# Residue replacements in a minibinder against a bacterial ParB/Sulfiredoxin domain-containing protein

The target is a bacterial ParB/Sulfiredoxin domain-containing protein.

Target sequence: MKFKDCFVGEDGNVWRASSLIKASKDFVVFSFDVSSVDQSEILRWKLVNLHDYLNHSRRVYDANLTTPIILRSDGYIMNGWHRVIKALYLKVKYLPAKQFKVDLEPDFSVEDSCSEEESI

Starting binder sequence: NEVDYEEAEKLFEELLEEDNFEAVGFVGIFLEIRLKFADNGKISEEQKKQIIKIKEEFYSLLAKFIKKKEKSQ

The two are predicted to dock like this:
Amino acid sequence: MKFKDCFVGEDGNVWRASSLIKASKDFVVFSFDVSSVDQSEILRWKLVNLHDYLNHSRRVYDANLTTPIILRSDGYIMNGWHRVIKALYLKVKYLPAKQFKVDLEPDFSVEDSCSEEESI
Amino acid sequence: NEVDYEEAEKLFEELLEEDNFEAVGFVGIFLEIRLKFADNGKISEEQKKQIIKIKEEFYSLLAKFIKKKEKSQ
Repeated sequence: MKFKDCFVGEDGNVWRASSLIKASKDFVVFSFDVSSVDQSEILRWKLVNLHDYLNHSRRVYDANLTTPIILRSDGYIMNGWHRVIKALYLKVKYLPAKQFKVDLEPDFSVEDSCSEEESI
Repeated sequence: NEVDYEEAEKLFEELLEEDNFEAVGFVGIFLEIRLKFADNGKISEEQKKQIIKIKEEFYSLLAKFIKKKEKSQ
């Protein structure tokens, strides 16, 4: 089961990109220093076959660097990882960014999704 | 597995038909980043073997594409 256009946290909580964008609509945009990124975070991505690599590569190529990335209160990138990767490749130093002061409640969890499909 | 490879081949060909050579090139960037962290011990040997297999599949597709272009000329 794949969660298209979602951020999946380590705890199994899921945020839709649309929810993050909507909740951050009126946030102040600041300049995010791309060099501060821990590139090892992409190791958490589900990249298990060549098709996954090609899909992510297409998304990096298509990424629009003028669209603000969205950060969790602790600075973790919740939306815009493909923009960050593109910026790193193009040696662009700064990206527009928004950051939550109080984190958004998740839309659902992986466990809730499985429970919703379960019928006894 | 064979189904995943066939899906990858279809996407690979689609990108090249769109002249999206840079998108195909980003596969190499992702592989390089992940192998860098394998050398740092941040991923398992099993994960490293998986990445190497994917790298081999990618260059196999690239070789097939080059061969097809030579025949069509």

Binding was never measured, and every structure and outcome described here is a computed prediction.

## Trial 1: Glu22Gln + Arg34His + Leu61Asp

In the binder, Glu22 rests against target Tyr61 and Leu61 against target Leu50. Binder Arg34 lies along the target's Leu43, Leu47 and Tyr53, hydrogen bonding to Tyr53 and the Ile42 backbone. Benchmarked against the parent sequence, here the starting design, the variant ranks lower for predicted binding and is dropped.

Gln22 keeps its contact, but His34 makes neither hydrogen bond and Asp61 only grazes target Leu50. The missing bonds or the new charge near a hydrophobic residue could be responsible.

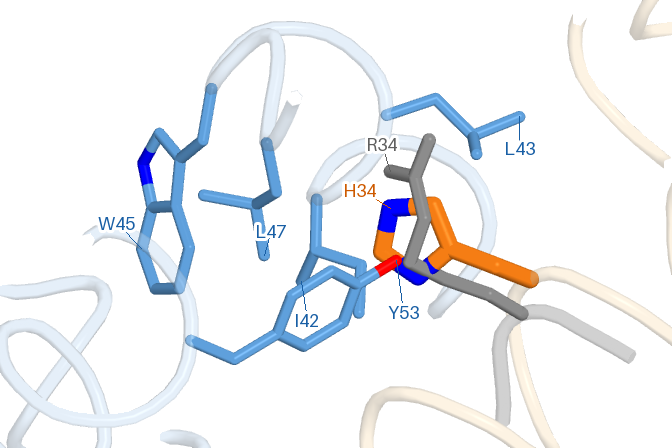
Arg34His beside target Ile42, Leu43, Leu47 and Tyr53, with the old side chain gray, the new one orange and target residues blue. Each close-up shows one of several predicted models, with close polar atoms joined by dashes; the text counts only contacts that most of the models share.

## Trial 2: Ile29Phe + Phe30Ile

On the binder's second helix, Ile29 touches target Tyr89, while Phe30 sits among the target's Ile42, Trp45, Tyr53, His56, Ser57, Val60 and Ile85. In comparison to the parent sequence, this binder shows a predicted gain in affinity, and both replacements are carried forward.

Phe29 spreads over target Ile85, Leu88 and Tyr89, and Ile30 touches just Tyr53 and His56. Binder Arg34 adds a hydrogen bond to the target's Trp45 backbone. Shifting the ring along the helix may let it seat better, though neither replacement is tested alone.

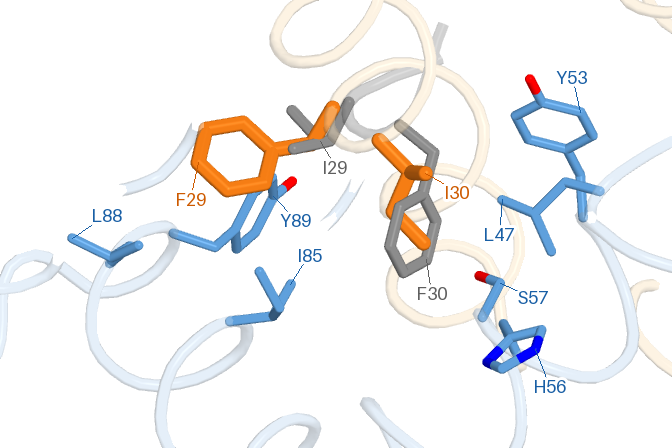
Ile29Phe and Phe30Ile with target Tyr53, His56, Ile85, Leu88 and Tyr89.

## Trial 3: Glu22Trp + Glu57Ile

Binder Glu22 leans on target Tyr61, and Glu57, in the third helix, skims target Leu50. Against the parent sequence, the variant loses on predicted affinity and is set aside.

Trp22 reaches target Tyr61, Lys86 and Leu90, while Ile57 stays marginal. Binder Ala23 and Phe26 both lose Tyr61, suggesting that the bulky indole gains its contacts at its neighbors' expense.

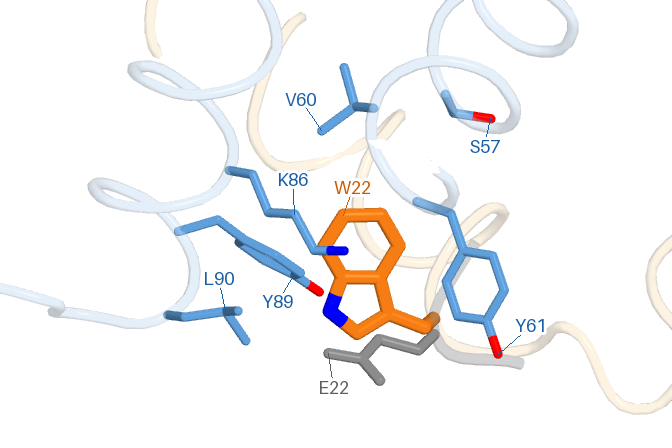
Glu22Trp near target Tyr61, Lys86 and Leu90.

## Trial 4: Leu11Arg + Phe37Tyr + Gln50Asn

Leu11, in the binder's first helix, meets target His51, Leu54 and Asn55. Binder Phe37 covers target Gln39, Ser40 and Leu43, and binder Gln50 touches target Val48. These replacements yield a binder predicted to grip the target more firmly than the parent sequence, and all are kept.

Arg11 hydrogen bonds to target His51 and Asn55, despite the like charge of target Arg58 nearby. Asn50 bonds to the target's Val48 backbone, and Tyr37 retains Gln39 and Ser40. Binder Lys42 also gains salt bridges to target Asp38 and Glu41. Better pairing of polar groups plausibly explains the gain, which belongs to the set as a whole.

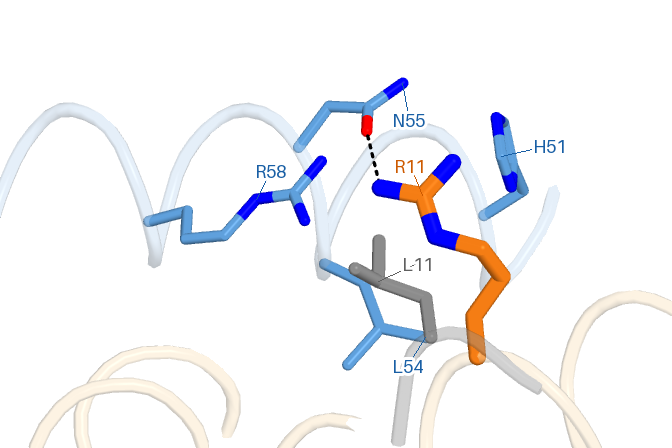
Leu11Arg among target His51, Leu54, Asn55 and Arg58.

## Trial 5: Gly25Glu + Arg34Ser

Binder Gly25 has no lasting contact, whereas Arg34 hydrogen bonds to target Tyr53 and the backbones of Ile42 and Trp45, and lies against Leu43 and Leu47. Benchmarked against the parent sequence, the variant ranks about equally for predicted binding and is not adopted.

Ser34 keeps only the bond to target Tyr53, which His34 lacked, and Glu25 forms one to target Tyr89. Either the new bond offsets the losses, or arginine's extensive contacts matter less than they appear to.

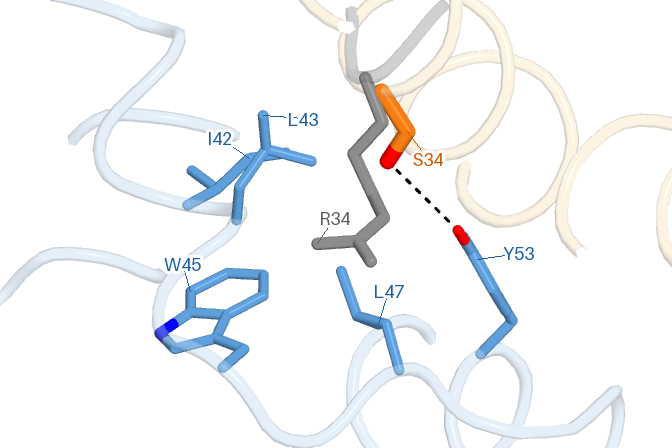
Arg34Ser with target Ile42, Leu43, Trp45, Leu47 and Tyr53.

## Trial 6: Glu7Lys

Glu7, in the binder's first helix, now makes no consistent contact. In comparison to the parent sequence, the binder carrying Glu7Lys shows essentially no change in predicted affinity, so glutamate stays.

Lys7 lies against target His51. A flexible side chain at the edge of the interface probably buries too little to matter.

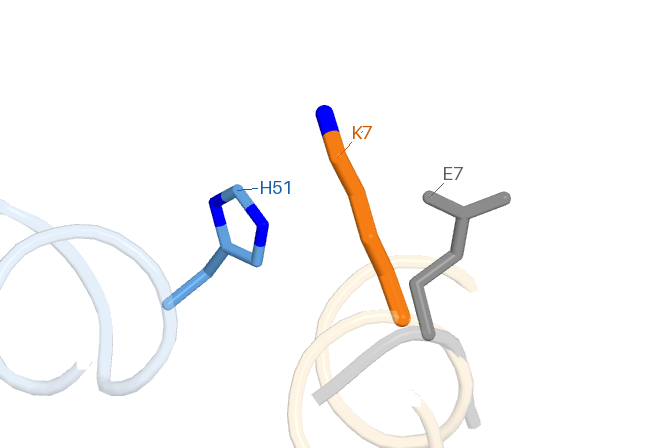
Glu7Lys beside target His51.

## Trial 7: Leu31Phe + Asn40Tyr

Binder Leu31 contacts target Tyr53, and Asn40, in a binder loop, brushes target Ser40 and Leu43. Against the parent sequence, the variant is predicted to lose on affinity and is discarded.

Phe31 still meets Tyr53, while Tyr40 finds no stable partner. Binder Val27 loses target Tyr53 and Leu54, and binder Ala23 loses its backbone hydrogen bond to target Ser57. The larger ring at 31 may nudge the helix out of place.

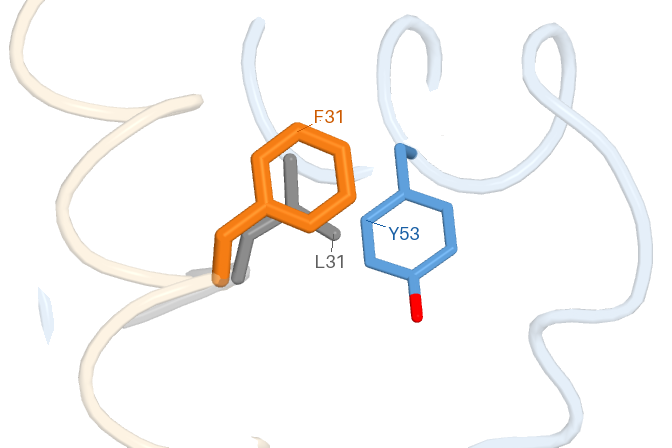
Leu31Phe against target Tyr53.

## Trial 8: Phe29Tyr

Binder Phe29 covers target Ile85, Leu88 and Tyr89. Phe29Tyr yields a binder expected to hold the target about as firmly as the parent sequence, which is retained.

Tyr29 covers the same residues without a new hydrogen bond. The ring appears to do the work, leaving the hydroxyl tolerated but idle.

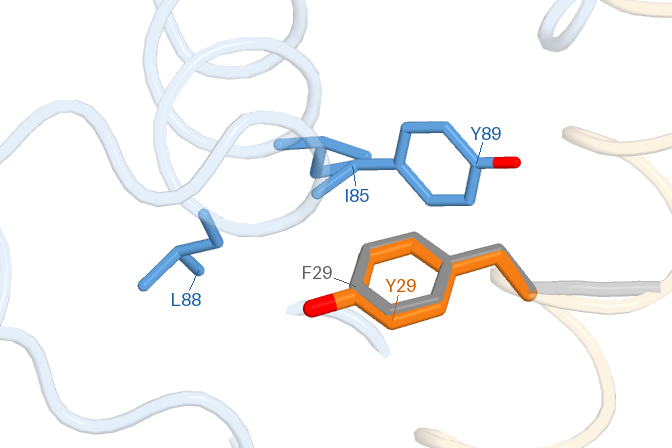
Phe29Tyr over target Ile85, Leu88 and Tyr89.

## Trial 9: Ile54Val

Ile54, in the binder's third helix, sits against target Asn49, Leu50 and Tyr53. Benchmarked against the parent sequence, the Ile54Val variant ranks about level for predicted binding and is not carried forward.

Valine reaches the same partners, so isoleucine's extra carbon seems dispensable.

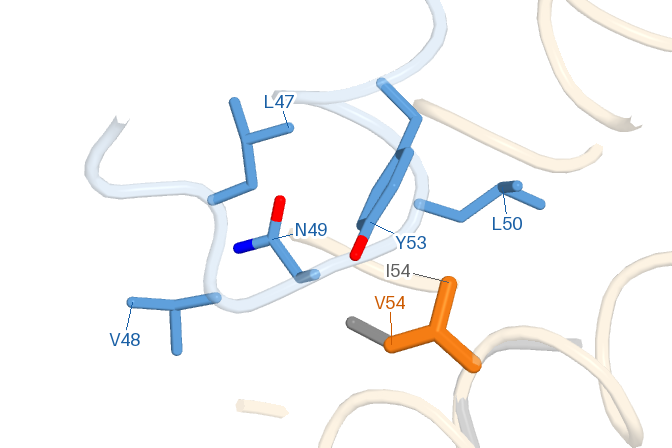
Ile54Val with target Asn49, Leu50 and Tyr53.

## Trial 10: Val27Gln + Ile33Thr + Tyr37Ser

Along the binder's second helix, Val27 touches target Tyr53 and Leu54, Ile33 touches Gln39 and Ile42, and Tyr37 touches Gln39 and Ser40. In comparison to the parent sequence, this binder shows a large loss of predicted affinity and is rejected.

Gln27 keeps its partners and adds target Ser57, Thr33 retains only Ile42, and Ser37 shifts to Ser40 and Leu43. The backbone bond from binder Ala23 to target Ser57 disappears, as does the salt bridge from binder Lys42 to target Glu41. Making this face polar likely sacrifices hydrophobic burial and adds a desolvation cost, though the individual shares are unknown.

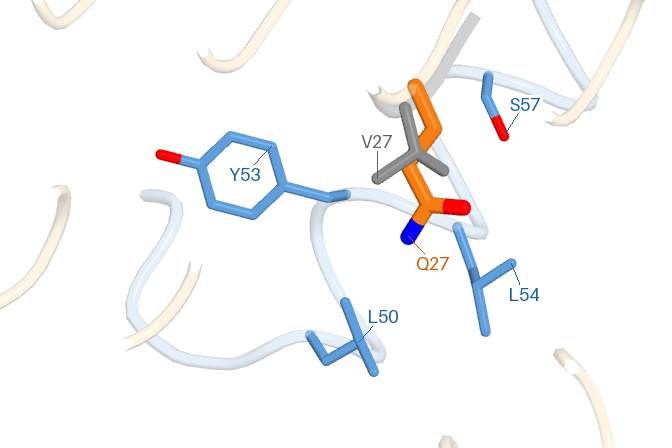
Val27Gln near target Tyr53, Leu54 and Ser57.

## Trial 11: Glu22Gly

Binder Glu22 rests on target Tyr61 near the start of the second helix. Against the parent sequence, the Glu22Gly variant roughly ties on predicted affinity, and glutamate remains.

Gly22 hardly reaches Tyr61. Taken with the tryptophan variant, this suggests that the position contributes little, although bulk there may interfere.

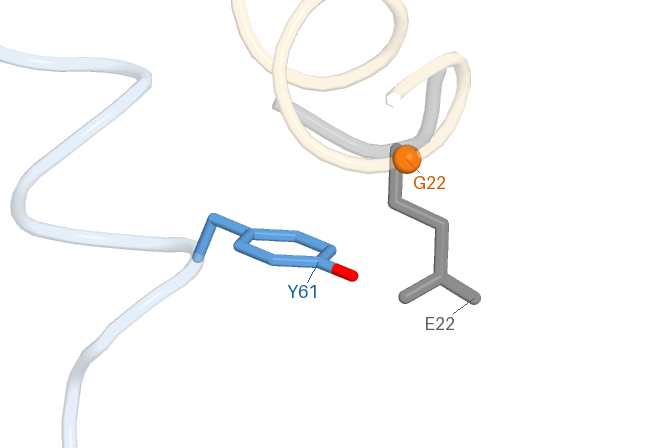
Glu22Gly beside target Tyr61.

## Trial 12: Phe26Tyr + Leu31Ala

Binder Phe26 nestles among target Ser57, Val60, Tyr61 and Tyr89, and binder Leu31 meets target Tyr53. The pair yields a binder predicted to grip far less firmly than the parent sequence, and it is dropped.

The binder docks differently, with Tyr26 on target Leu50 and Ala31 out of contact. The hydroxyl may not fit the original site, or alanine may leave Tyr53 unsupported, but contacts from a different pose cannot settle which.

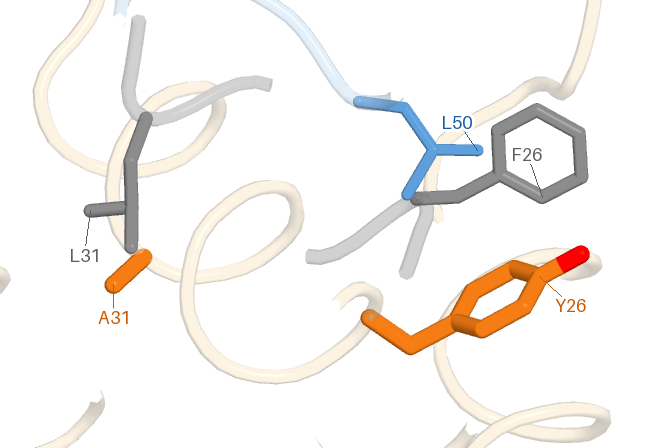
Phe26Tyr and Leu31Ala with target Leu50, the old binder laid onto the new pose.

## Trial 13: Glu7Lys + Leu31Ile

Binder Glu7 lacks a regular partner, and binder Leu31 lies against target Tyr53. Benchmarked against the parent sequence, the variant ranks about equally for predicted binding, so neither replacement is kept.

Lys7 again touches target His51, and Ile31 preserves the Tyr53 contact. Since Glu7Lys alone is neutral, isoleucine seems an even exchange. Position 31 may prefer a medium aliphatic side chain, as both phenylalanine and alanine appear in variants that fare worse.

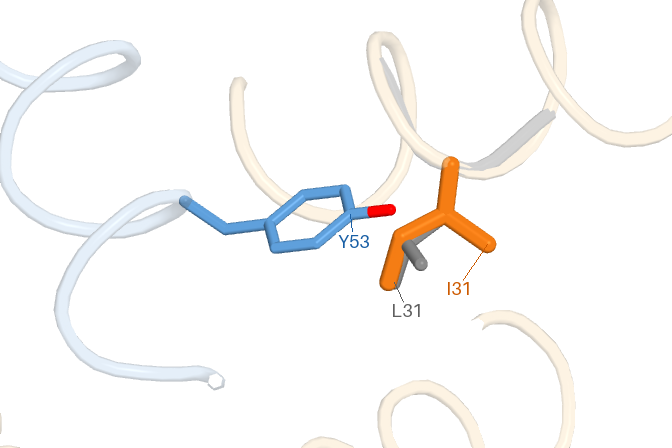
Leu31Ile against target Tyr53.

## Trial 14: Tyr37Phe

Binder Tyr37 lies over target Gln39 and Ser40. In comparison to the parent sequence, the binder carrying Tyr37Phe shows no appreciable change in computed affinity, and tyrosine stays.

Phe37 keeps those contacts and regains target Leu43. This reversion suggests that the gain in trial 4 owes little to the hydroxyl and more to Arg11, Asn50 or both.

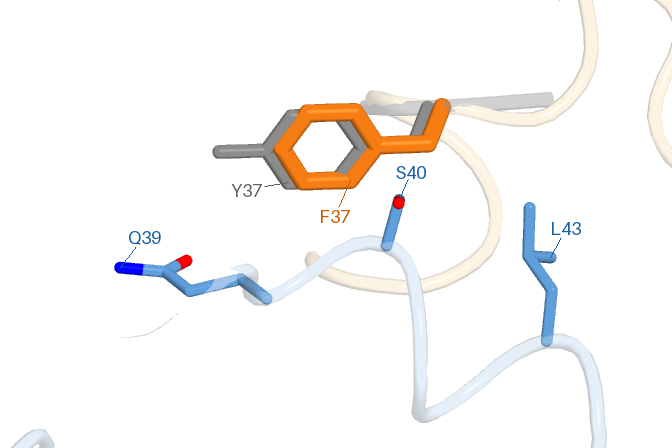
Tyr37Phe with target Gln39, Ser40 and Leu43.

## Trial 15: Phe26Ile + Lys42Ser

Binder Phe26 contacts target Ser57, Val60, Tyr61 and Tyr89. Lys42, in a binder loop, forms salt bridges with target Asp38 and Glu41 and a hydrogen bond with Ser40. Against the parent sequence, the variant is predicted to tie on affinity and is not adopted.

Ile26 keeps phenylalanine's partners, while Ser42 merely grazes target Leu43. Position 26 apparently needs no aromatic ring, and the salt bridges may be worth little because water competes for the charges.

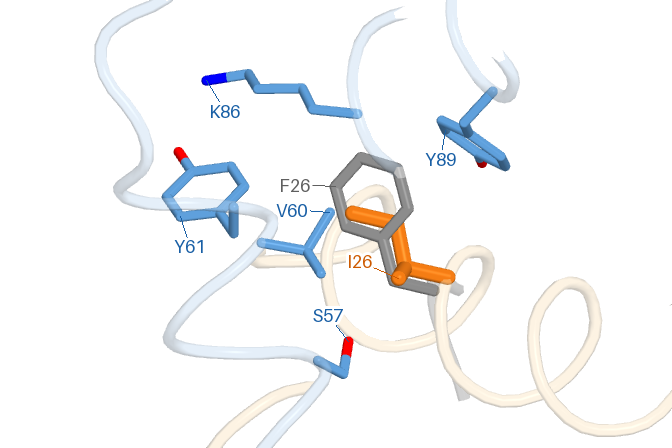
Phe26Ile among target Ser57, Val60, Tyr61 and Tyr89.

## Trial 16: Arg11Gln + Phe26His + Phe29Met

Binder Arg11 hydrogen bonds to target His51 and Asn55. Binder Phe26 sits among target Ser57, Val60, Tyr61 and Tyr89, and Phe29 spans Ile85, Leu88 and Tyr89. The replacements yield a binder modelled to grip about as firmly as the parent sequence, which stands.

Gln11 keeps the bond to target His51 and touches Leu54, giving up Asn55 but avoiding the like charge of Arg58. His26 preserves that position's contacts, and Met29 loses only Ile85. Each seems a workable substitute, though opposing effects could cancel.

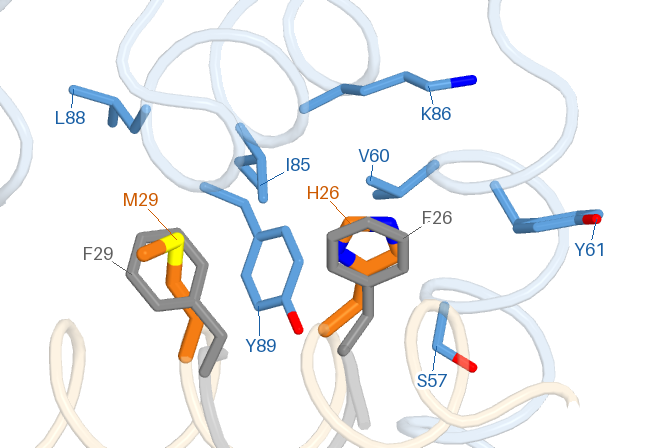
Phe26His and Phe29Met with target Ser57, Val60, Tyr61, Ile85, Leu88 and Tyr89.

## Trial 17: Lys42Arg

Binder Lys42 pairs with target Asp38 and Glu41 and hydrogen bonds to Ser40. Benchmarked against the parent sequence, the Lys42Arg variant ranks much the same for predicted binding, so lysine remains.

Arg42 keeps target Ser40 and Glu41 and adds Leu43, but loses Asp38 and approaches the positive Arg44. Together with the serine variant, this points to a permissive loop position.

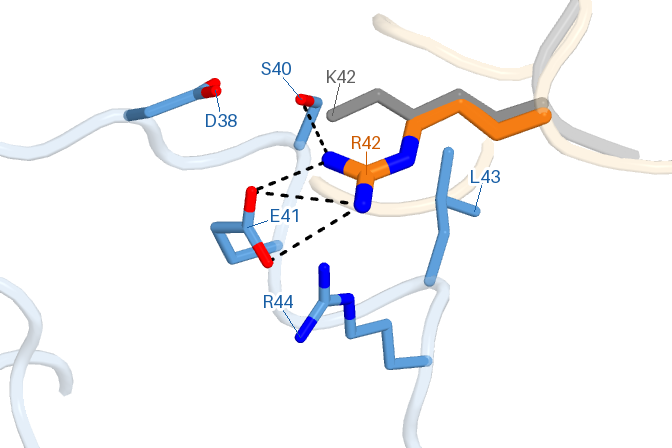
Lys42Arg near target Asp38, Ser40, Glu41, Leu43 and Arg44.

## Trial 18: Phe26Met + Ala38Leu + Ile51Lys

Binder Phe26 occupies its site by target Val60 and Tyr61. Binder Ala38 lightly touches target Leu43, and binder Ile51 skims Leu43 and Tyr53. In comparison to the parent sequence, this binder shows a large predicted loss of affinity and is discarded.

The model cannot place the binder reliably, so no contacts explain the result. Because position 26 tolerates isoleucine and histidine, added bulk at 38 or charge at 51 is a reasonable suspect, perhaps by disturbing the binder's own fold.

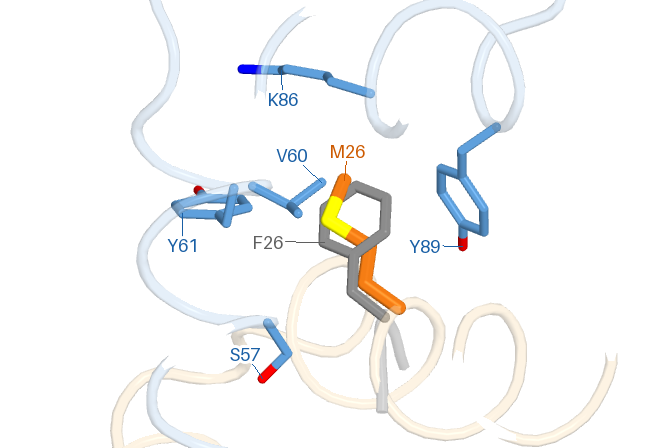
Phe26Met with target Ser57, Val60, Tyr61 and Tyr89.

## Trial 19: Phe12Leu

Phe12, in the binder's first helix, lies against target Leu54. Against the parent sequence, the Phe12Leu variant wins on predicted affinity and is kept.

Leu12 scarcely reaches Leu54, and binder Leu15 loses target Arg58, so the contacts do not explain the gain. The smaller side chain might let the helices settle more comfortably.

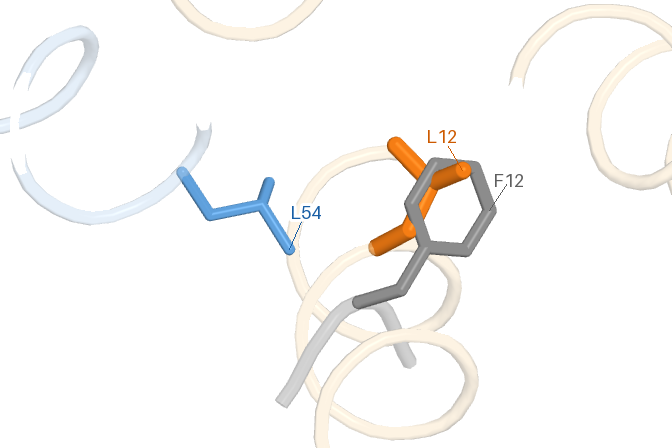
Phe12Leu beside target Leu54.

## The resulting design

The best design carries Leu11Arg + Phe12Leu + Ile29Phe + Phe30Ile + Phe37Tyr + Gln50Asn. Its predicted binding is far better than that of the starting design, and its interface is modelled with confidence.

Final binder sequence: NEVDYEEAEKRLEELLEEDNFEAVGFVGFILEIRLKYADNGKISEEQKKNIIKIKEEFYSLLAKFIKKKEKSQ

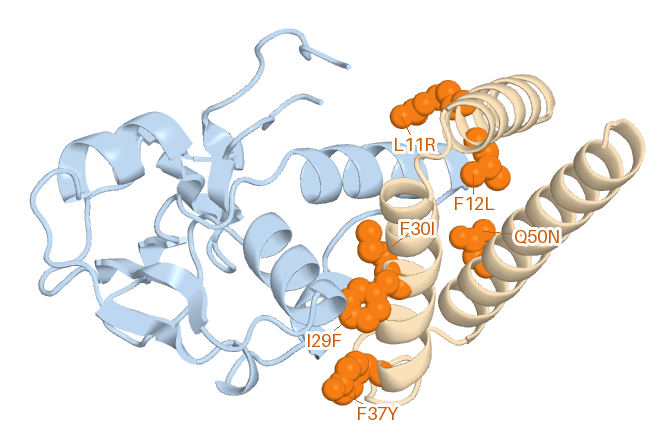
The final complex, with the target pale blue, the binder pale orange and side chains that differ from the start as orange spheres.

## What this target wants from a binder

The predictions favor a largely hydrophobic second helix as the center of the interface. Binder Phe29 or Tyr29 covers target Ile85, Leu88 and Tyr89, paired with Ile30 against Tyr53 and His56. Binder position 26 accepts phenylalanine, isoleucine or histidine beside target Val60 and Tyr61. The favored designs also have valine at 27, leucine or isoleucine at 31, isoleucine at 33 and an aromatic ring at 37.

Around that center, the predictions favor a hydrogen bonding side chain at binder position 11 for target His51, Asn50 for the target's Val48 backbone, and leucine over phenylalanine at 12. Binder position 34 keeps its bond to target Tyr53 with arginine or serine, and position 54 takes isoleucine or valine against target Leu50. Binder positions 7 and 42 appear forgiving.

The main things to avoid are making binder positions 27, 33 and 37 polar together, and the combinations Phe26Tyr + Leu31Ala and Phe26Met + Ala38Leu + Ile51Lys. Large rings at 22 or 31, and His34 with Asp61, also deserve caution, although each appears only alongside other replacements in variants predicted to bind less well.